Engineer: The target is a bacterial PIN domain-containing protein: MKIEDYLIQGKKLFLDTAPVIYYVENNPQYQSLVNYVFENLDSGLLSAVTSPITLSECLVYPYRLGLTELKEDFIDLIVSGVNVEFIQIDELIAKQASQLRAKYNLALLDSLQISVAIVAKCDVFLTNDIQLKRVTELPILVLSDFLAGGKNG

The starting minibinder, our first parent, has 83 residues: MRPREELTPEDRAGLAEMPKLLRRLFRLGRDDPRAAEILERLKAIVRALGVSREELEARMERHLRPFPEARPFFDEILDEVMR

Modelled complex:
């Protein structure tokens, strides 16, 4: 199936770190997929949720190398992006993340990301981490599943 | 603009680049020396994709909100890119 079949009008998606990095940095392998997603986010066909974890992970490399324009590009998209909701992590999200981590043996940051997506009522979770597919609380879309060389089962 | 199905990979890359260029331009301001290069790149993208004035204006409006200080230059930028 194509990613377009999952991302229909009105869907709200959670943006994990990898899709954002691939889009902002024009990753040659994933460019077509992420450009489709962000074009439809820009137009309003889709809406998105991000978190302080998405922000924090994206800013490490720009800070390390002093890449000021790249840093601002990430902030502009993640915090202030068109049709993007930047969700703070509160006590409810933290407690739910602990339950998810206990259930699935997830890394702490992954459990927090999924918790944000659930509380924000996202329709899908967009990532490139195949390990997250064991989570059943919401649909997990893994970008590598949609590459042209990818195979359906 | 042409239907998405007719866009080449290069065309789609340019379309994805437009939001970043618009935000950079609005952040830097019209008088920043780097604005000319951004404007030239935006012109090239708009021409290659056949973006209408109305479509460009809508895209600019969406990305302007975080940069209210760019509002006075909005029409000048729009006119320049469409020139």
């Amino acid at each position: 199936m194509k990613i377009e079949d999952y991302l229909i009008q009105g869907k709200k998606l959670f943006l994990d770190t990898a899709p954002v990095i691939y889009y902002v940095e024009n990753n040659p392998q994933y460019q077509s997929l992420v450009n489709y997603v962000f074009e439809n986010l820009d137009s309003g066909l889709l809406s998105a949720v991000t978190s302080p974890i998405t922000l924090s992970e994206c800013l490490v490399y720009p800070y390390r190398l002093g890449l000021t324009e790249l840093k601002e590009d990430f902030i502009d998209l993640i915090v202030s992006g068109v049709n993007v909701e930047f969700i703070q992590i509160d006590e409810l999200i933290a407690k739910q993340a602990s339950q998810l981590r206990a259930k699935y043996n997830l890394a702490l940051l992954d459990s927090l990301q999924i918790s944000v997506a659930i509380v924000a009522k996202c329709d899908v979770f967009l990532t490139n981490d195949i390990q997250l597919k064991r989570v059943t609380e919401l649909p997990i879309l893994v970008l590598s599943d949609f590459l042209a060389g990818g195979k359906n089962g | 603009m042409r239907p998405r199905e007719e866009l080449t990979p290069e065309d789609r890359a340019g379309l994805a680049e437009m939001p970043k260029l618009l935000r950079r331009l609005f952040r830097l301001g019209r008088d920043d020396p780097r604005a000319a290069e951004i404007l030239e790149r935006l012109k090239a993208i708009v021409r290659a994709l056949g973006v209408s004035r109305e479509e460009l204006e809508a895209r600019m409006e969406r990305h302007l909100r975080p940069f209210p200080e760019a509002r006075p230059f909005f029409d000048e930028i729009l006119d320049e890119v469409m020139r």

Where does it sit?

Analyst: On a mostly helical, acidic surface. Binder helix 1 runs from target Asn35 and Glu39 to Glu69, Asp73 and Asp76, while helix 3 meets target Asp42 and Val82. All structures here are modelled, and the outcomes are predicted from them, not measured.

Engineer: In helix 1, binder Arg12 grazes target Asn35 and Glu39, and binder Arg24 forms salt bridges with target Glu69 and Asp73. Should I expect p.Arg12Trp plus p.Arg24Glu to leave binding intact, or change it?

Analyst: Change it, for the worse, the prediction says. No reliable pose emerges. Glutamate may repel the acidic pair, but the swaps' effects can't be separated.

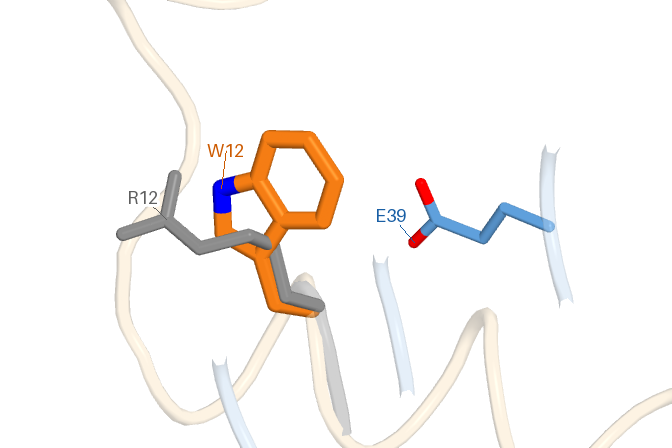
The p.Arg12Trp swap near target Glu39, overlaid on the parent's pose, with the old side chain gray, the new orange and target residues blue. Each close-up shows one of several predicted models, with close polar atoms joined by dashes; a bond that most other predictions lack is treated as absent in the text.

Engineer: Binder Arg34, in helix 2, pairs with target Glu69. Does p.Arg34Asn enhance binding?

Analyst: No, it reduces predicted binding, leaving the placement uncertain. Short, neutral asparagine probably offers this acidic region less attraction.

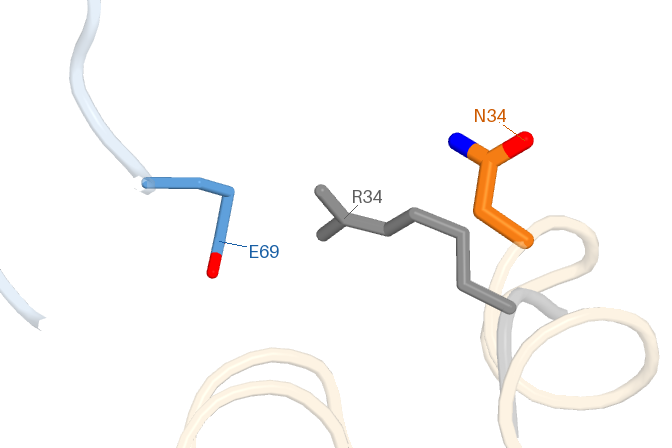
The p.Arg34Asn swap near target Glu69, overlaid on the parent's pose.

Engineer: Back to binder Arg24, which bridges target Glu69 and Asp73. If p.Arg24Met were built, would it beat the parent?

Analyst: Probably not; it would fall short. Its contacts are unresolved, but methionine keeps much of the length without the charge, suggesting that charge matters here.

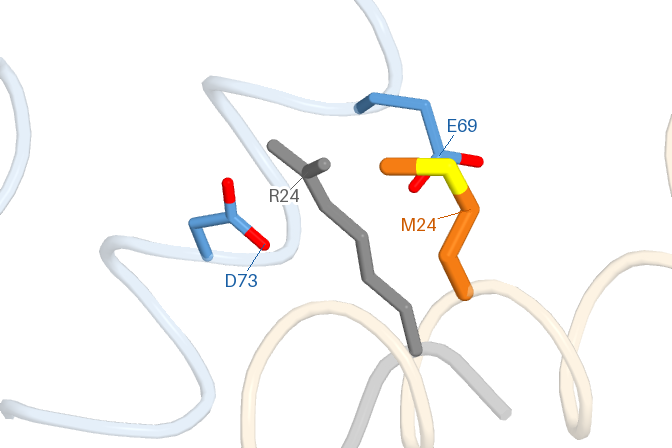
The p.Arg24Met swap near target Glu69 and Asp73, overlaid on the parent's pose.

Engineer: Binder Ala16, in helix 1, rests against target Asn35 and makes a backbone hydrogen bond to target Tyr23. Should I expect p.Ala16Val to change binding?

Analyst: Yes, for the worse, with no settled pose predicted. Branched valine may crowd this close approach, and it suits helices less well.

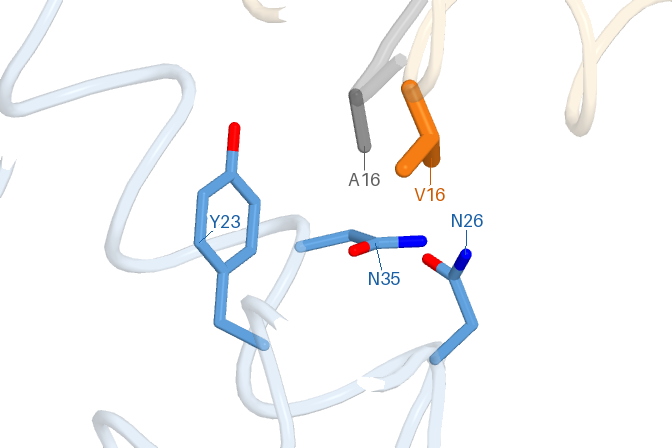
The p.Ala16Val swap with target Tyr23, Asn26 and Asn35.

Engineer: Binder Arg62, in helix 3, touches target Val82 and holds target Asp42 by both side chain and backbone. Does p.Arg62Asn enhance binding?

Analyst: No, modelled binding drops and the pose becomes doubtful. Asparagine can hydrogen-bond, but cannot form the salt bridge and probably lacks the reach.

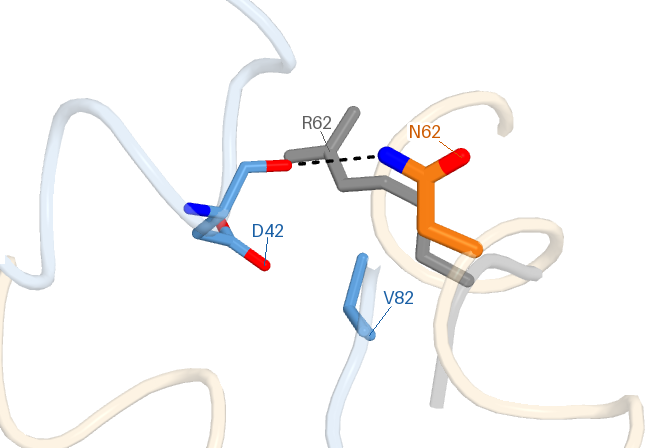
The p.Arg62Asn swap with target Asp42 and Val82.

Engineer: Binder Phe67, in a loop, just brushes target Asp76. Would a p.Phe67Tyr mutant beat the parent?

Analyst: Probably not; it is expected to fall short. The swap adds only a hydroxyl, and with no dependable pose, the contacts don't explain the loss.

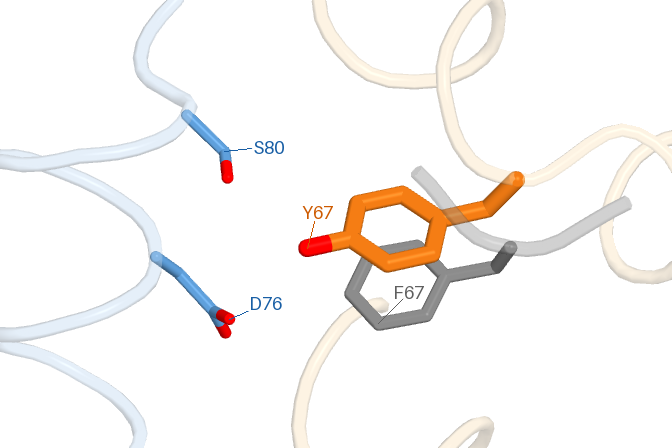
The p.Phe67Tyr swap near target Asp76 and Ser80, overlaid on the parent's pose.

Engineer: In helix 1, binder Ala16 meets target Tyr23 and Asn35, while binder Lys20 hydrogen-bonds to target Val24's backbone. Would p.Ala16Arg with p.Lys20Arg leave binding intact?

Analyst: No, predicted binding worsens, with no clear docking. Arginine may be too bulky at 16, though either swap could be responsible.

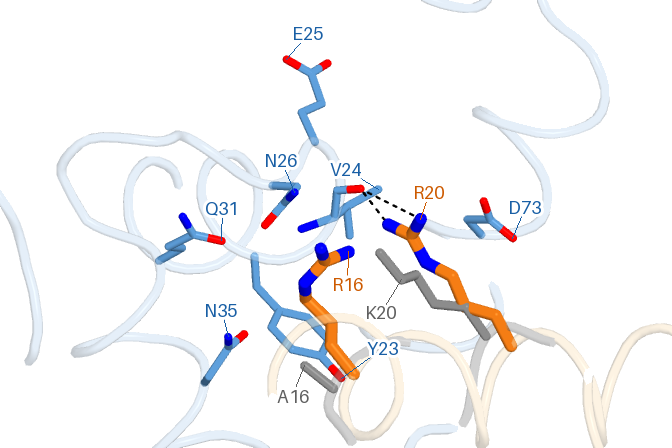
The p.Ala16Arg and p.Lys20Arg swaps with target residues including Tyr23, Val24 and Asn35.

Engineer: Binder Arg59, in helix 3, forms a salt bridge with target Asp42. Does p.Arg59Ala enhance binding?

Analyst: No, it reduces computed binding, and the mutant can't be placed reliably. The likely cost is that bridge, which a methyl group cannot replace.

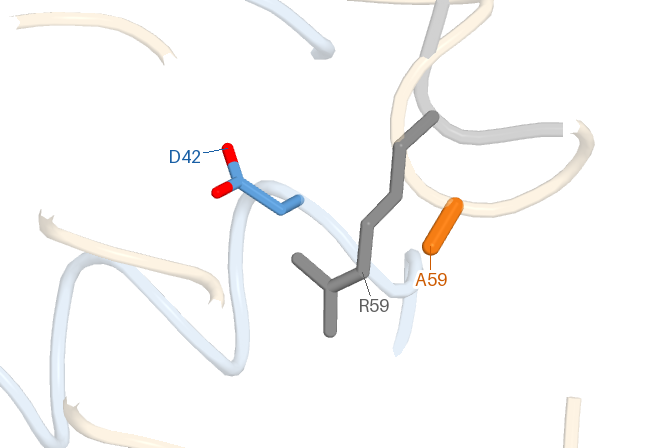
The p.Arg59Ala swap with target Asp42.

Engineer: Binder Leu7, in the loop before helix 1, has no lasting target contact. If p.Leu7Arg were built, would it beat the parent?

Analyst: Most likely, yes, so it becomes the parent. Arg7 forms a modelled salt bridge with target Glu39, and binder Arg12 now leans against target Tyr36. A long, positive side chain seems to bring this position within reach of the acid.

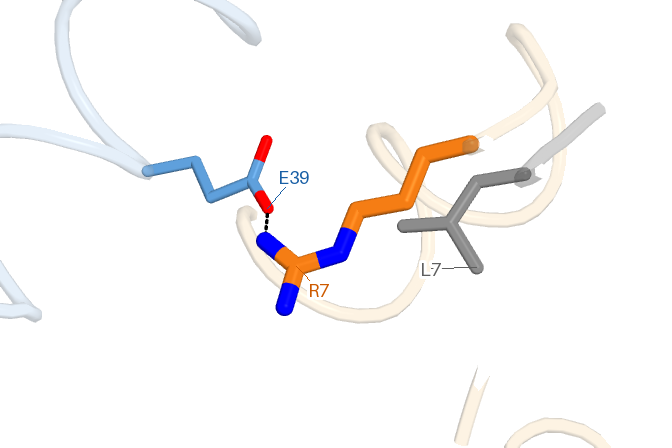
The p.Leu7Arg swap with target Glu39, the old binder overlaid on the new pose.

Engineer: Binder Ala16 still meets target Tyr23 and Asn35. Should I expect p.Ala16Phe to leave binding intact, or change it?

Analyst: Change it, greatly for the worse, with no trustworthy pose predicted. As with valine, there is probably too little room.

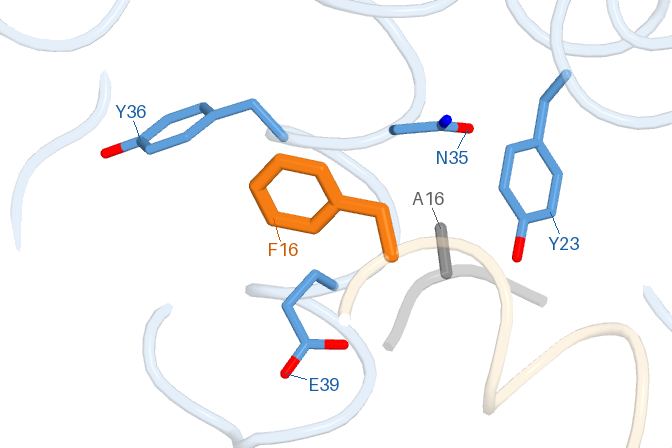
The p.Ala16Phe swap with target Tyr23, Asn35, Tyr36 and Glu39.

Engineer: Binder Arg59 still pairs with target Asp42. Does p.Arg59Trp enhance binding?

Analyst: No, predicted binding falls and the contacts are uncertain. Both small and large neutral replacements lose, which points to the missing charge.

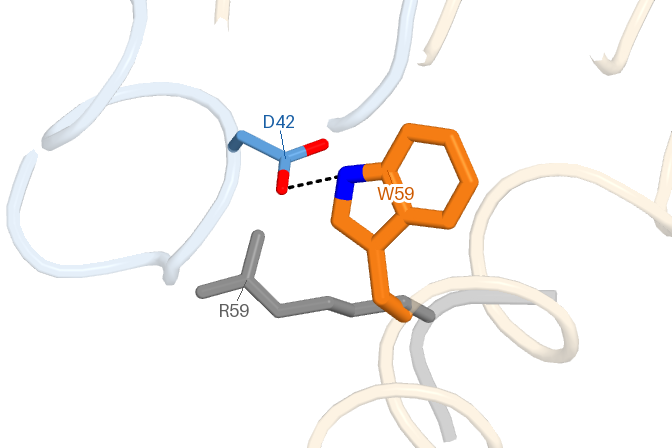
The p.Arg59Trp swap with target Asp42.

Engineer: Binder Arg12 lies against target Tyr36. Would a p.Arg12Tyr mutant beat the parent?

Analyst: Most likely, yes, by a large predicted margin, and it is the new parent. Tyr12 nestles against target Asn35, Tyr36 and Glu39, while binder Arg59 gains a bridge to that glutamate. The flat ring probably covers this helical surface better. Tryptophan came only alongside p.Arg24Glu, so its own effect remains unknown.

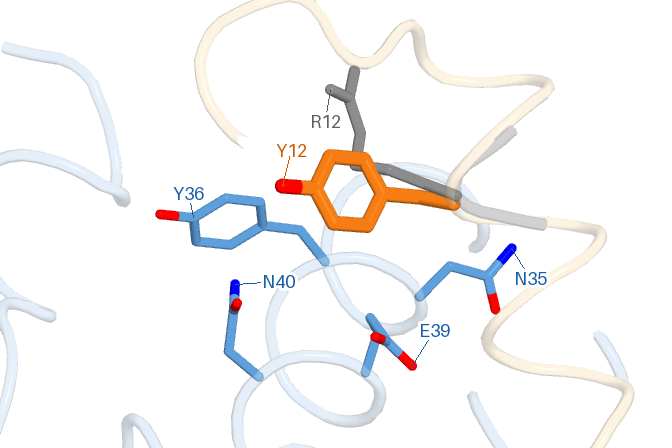
The p.Arg12Tyr swap with target Asn35, Tyr36, Glu39 and Asn40.

Engineer: Binder Arg23, in helix 1, now skims target Tyr23, Asp76 and Leu77, and binder Arg34 pairs with target Glu69. Should I expect p.Arg23Asp plus p.Arg34Leu to change binding?

Analyst: Yes, much for the worse, and no convincing complex is predicted. Removing two positive charges and adding a negative one probably suits this acidic face poorly, though each swap's share is unknown.

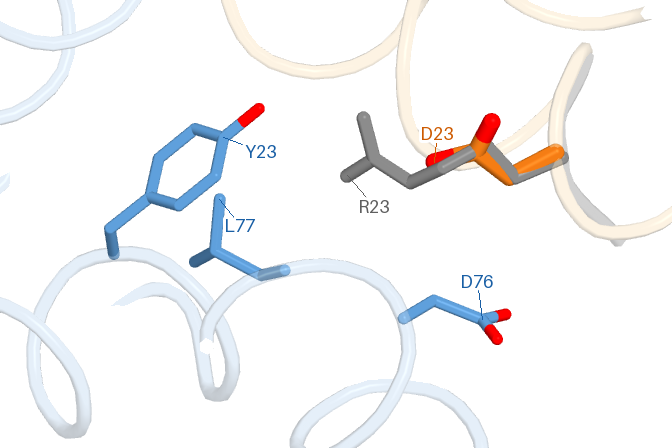
The p.Arg23Asp swap near target Tyr23, Asp76 and Leu77, overlaid on the parent's pose.

Engineer: Binder Leu15, in helix 1, contacts target Glu39, and binder Arg62 engages target Asp42 and Val82. Does p.Leu15Pro with p.Arg62Glu enhance binding?

Analyst: No, it sharply reduces predicted binding, leaving the pose unresolved. Proline could disrupt the helix, glutamate could repel target Asp42, or both.

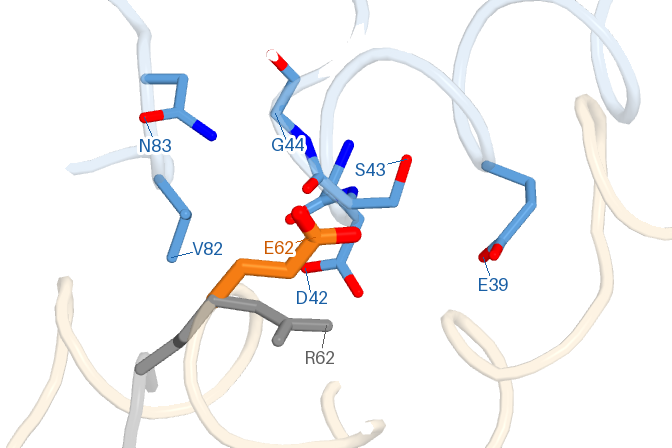
The p.Arg62Glu swap near target residues including Asp42 and Val82, overlaid on the parent's pose.

Engineer: Binder Leu15 touches target Glu39, and binder Ala16 touches target Tyr23 and Asn35. Would p.Leu15Phe with p.Ala16Gly beat the parent?

Analyst: Probably not; it is expected to fall far short, with no definite placement. Phenylalanine might crowd the interface and glycine might loosen the helix, but neither is tested alone.

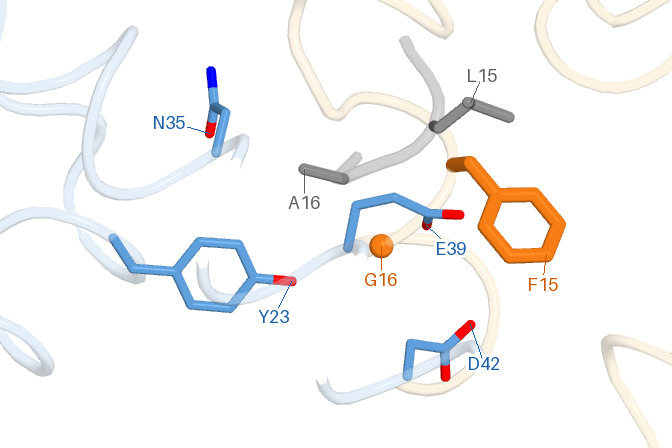
The p.Leu15Phe and p.Ala16Gly swaps near target Tyr23, Asn35, Glu39 and Asp42, overlaid on the parent's pose.

Engineer: Binder Arg27, in helix 1, now bridges target Glu72 and Asp76. Would p.Arg27His leave binding intact, or change it?

Analyst: Change it, with a steep predicted loss and an uncertain pose. Histidine is shorter and mostly neutral, so it probably cannot hold both acids.

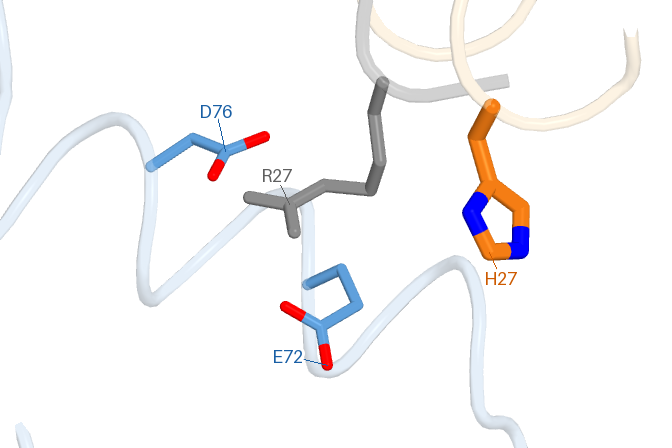
The p.Arg27His swap near target Glu72 and Asp76, overlaid on the parent's pose.

Engineer: Binder His63, in helix 3, hydrogen-bonds to target Asp42 and rests against target Val82. Does p.His63Arg enhance binding?

Analyst: No, it reduces modelled binding. Arg63 forms a salt bridge with Asp42 but loses Val82, while binder Ala16 gains packing against target Tyr23. Binder Arg59 and Arg62 already pair with that aspartate, so another charge may be worth less than the ring's fit.

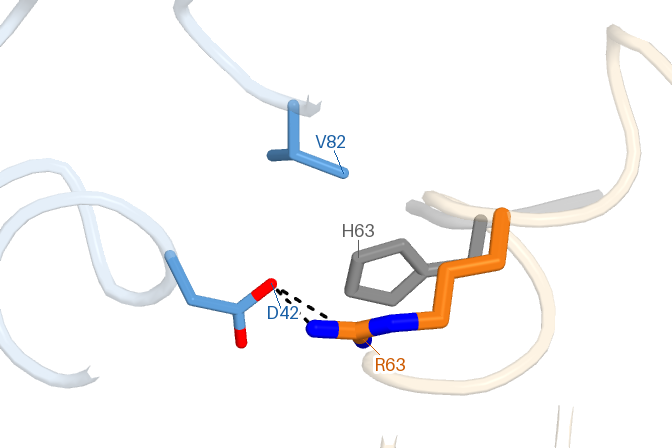
The p.His63Arg swap with target Asp42 and Val82.

Engineer: Binder Leu25, in helix 1, and Ala70, in a loop, make no persistent target contact. If p.Leu25Ala with p.Ala70Arg were built, would it beat the parent?

Analyst: Most likely, yes, and both swaps are kept. Neither new residue steadily touches the target in the model. Elsewhere, binder Arg23 gains a hydrogen bond to target Ser80, and binder Arg34 loses its bridge to target Glu69. Added positive charge or shifted helices might help, but the contacts don't settle the cause.

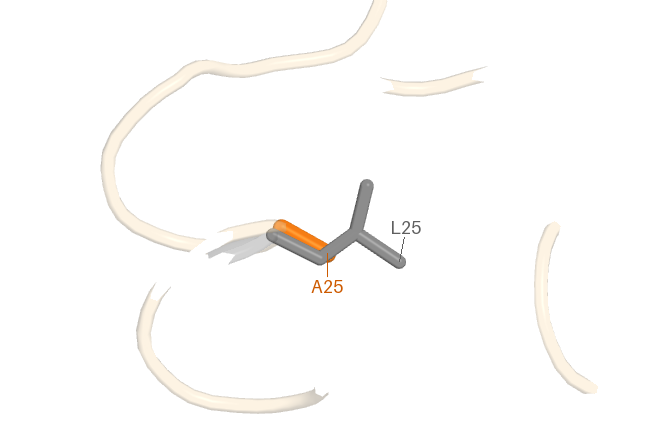
The p.Leu25Ala swap, with no target residue close enough to draw.

Engineer: Which design is best overall?

Analyst: That last mutant, carrying p.Leu7Arg, p.Arg12Tyr, p.Leu25Ala and p.Ala70Arg. Its interface is confidently modelled, and it is predicted to bind far better than the start: MRPREERTPEDYAGLAEMPKLLRRAFRLGRDDPRAAEILERLKAIVRALGVSREELEARMERHLRPFPERRPFFDEILDEVMR

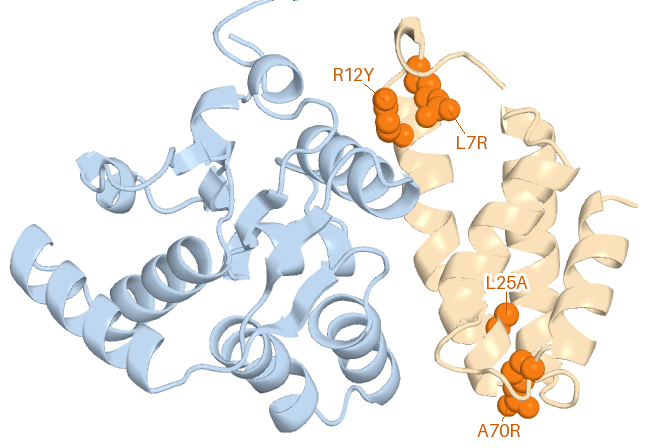
The final complex, target pale blue and binder pale orange, with side chains that differ from the start as orange spheres.

Engineer: So what does this target want from a binder?

Analyst: The predictions favor long, positive side chains facing its acids: binder Arg7 at target Glu39, Arg24 at target Glu69 and Asp73, Arg27 at target Glu72 and Asp76, and Arg59 and Arg62 at target Asp42. Binder Arg23 adds hydrogen bonds to target Asp76 and Ser80. Arginine also beats asparagine at binder position 34, although its bridge appears dispensable.

They favor close fit too: binder Tyr12 across target Asn35, Tyr36 and Glu39, small Ala16 beside target Tyr23 and Asn35, and His63 against target Val82. They argue against enlarging binder Ala16, putting arginine at 63, or neutralizing the bridging arginines. Acidic replacements, glycine at 16 and changes to binder Leu15 also look risky, though that evidence comes only from paired swaps.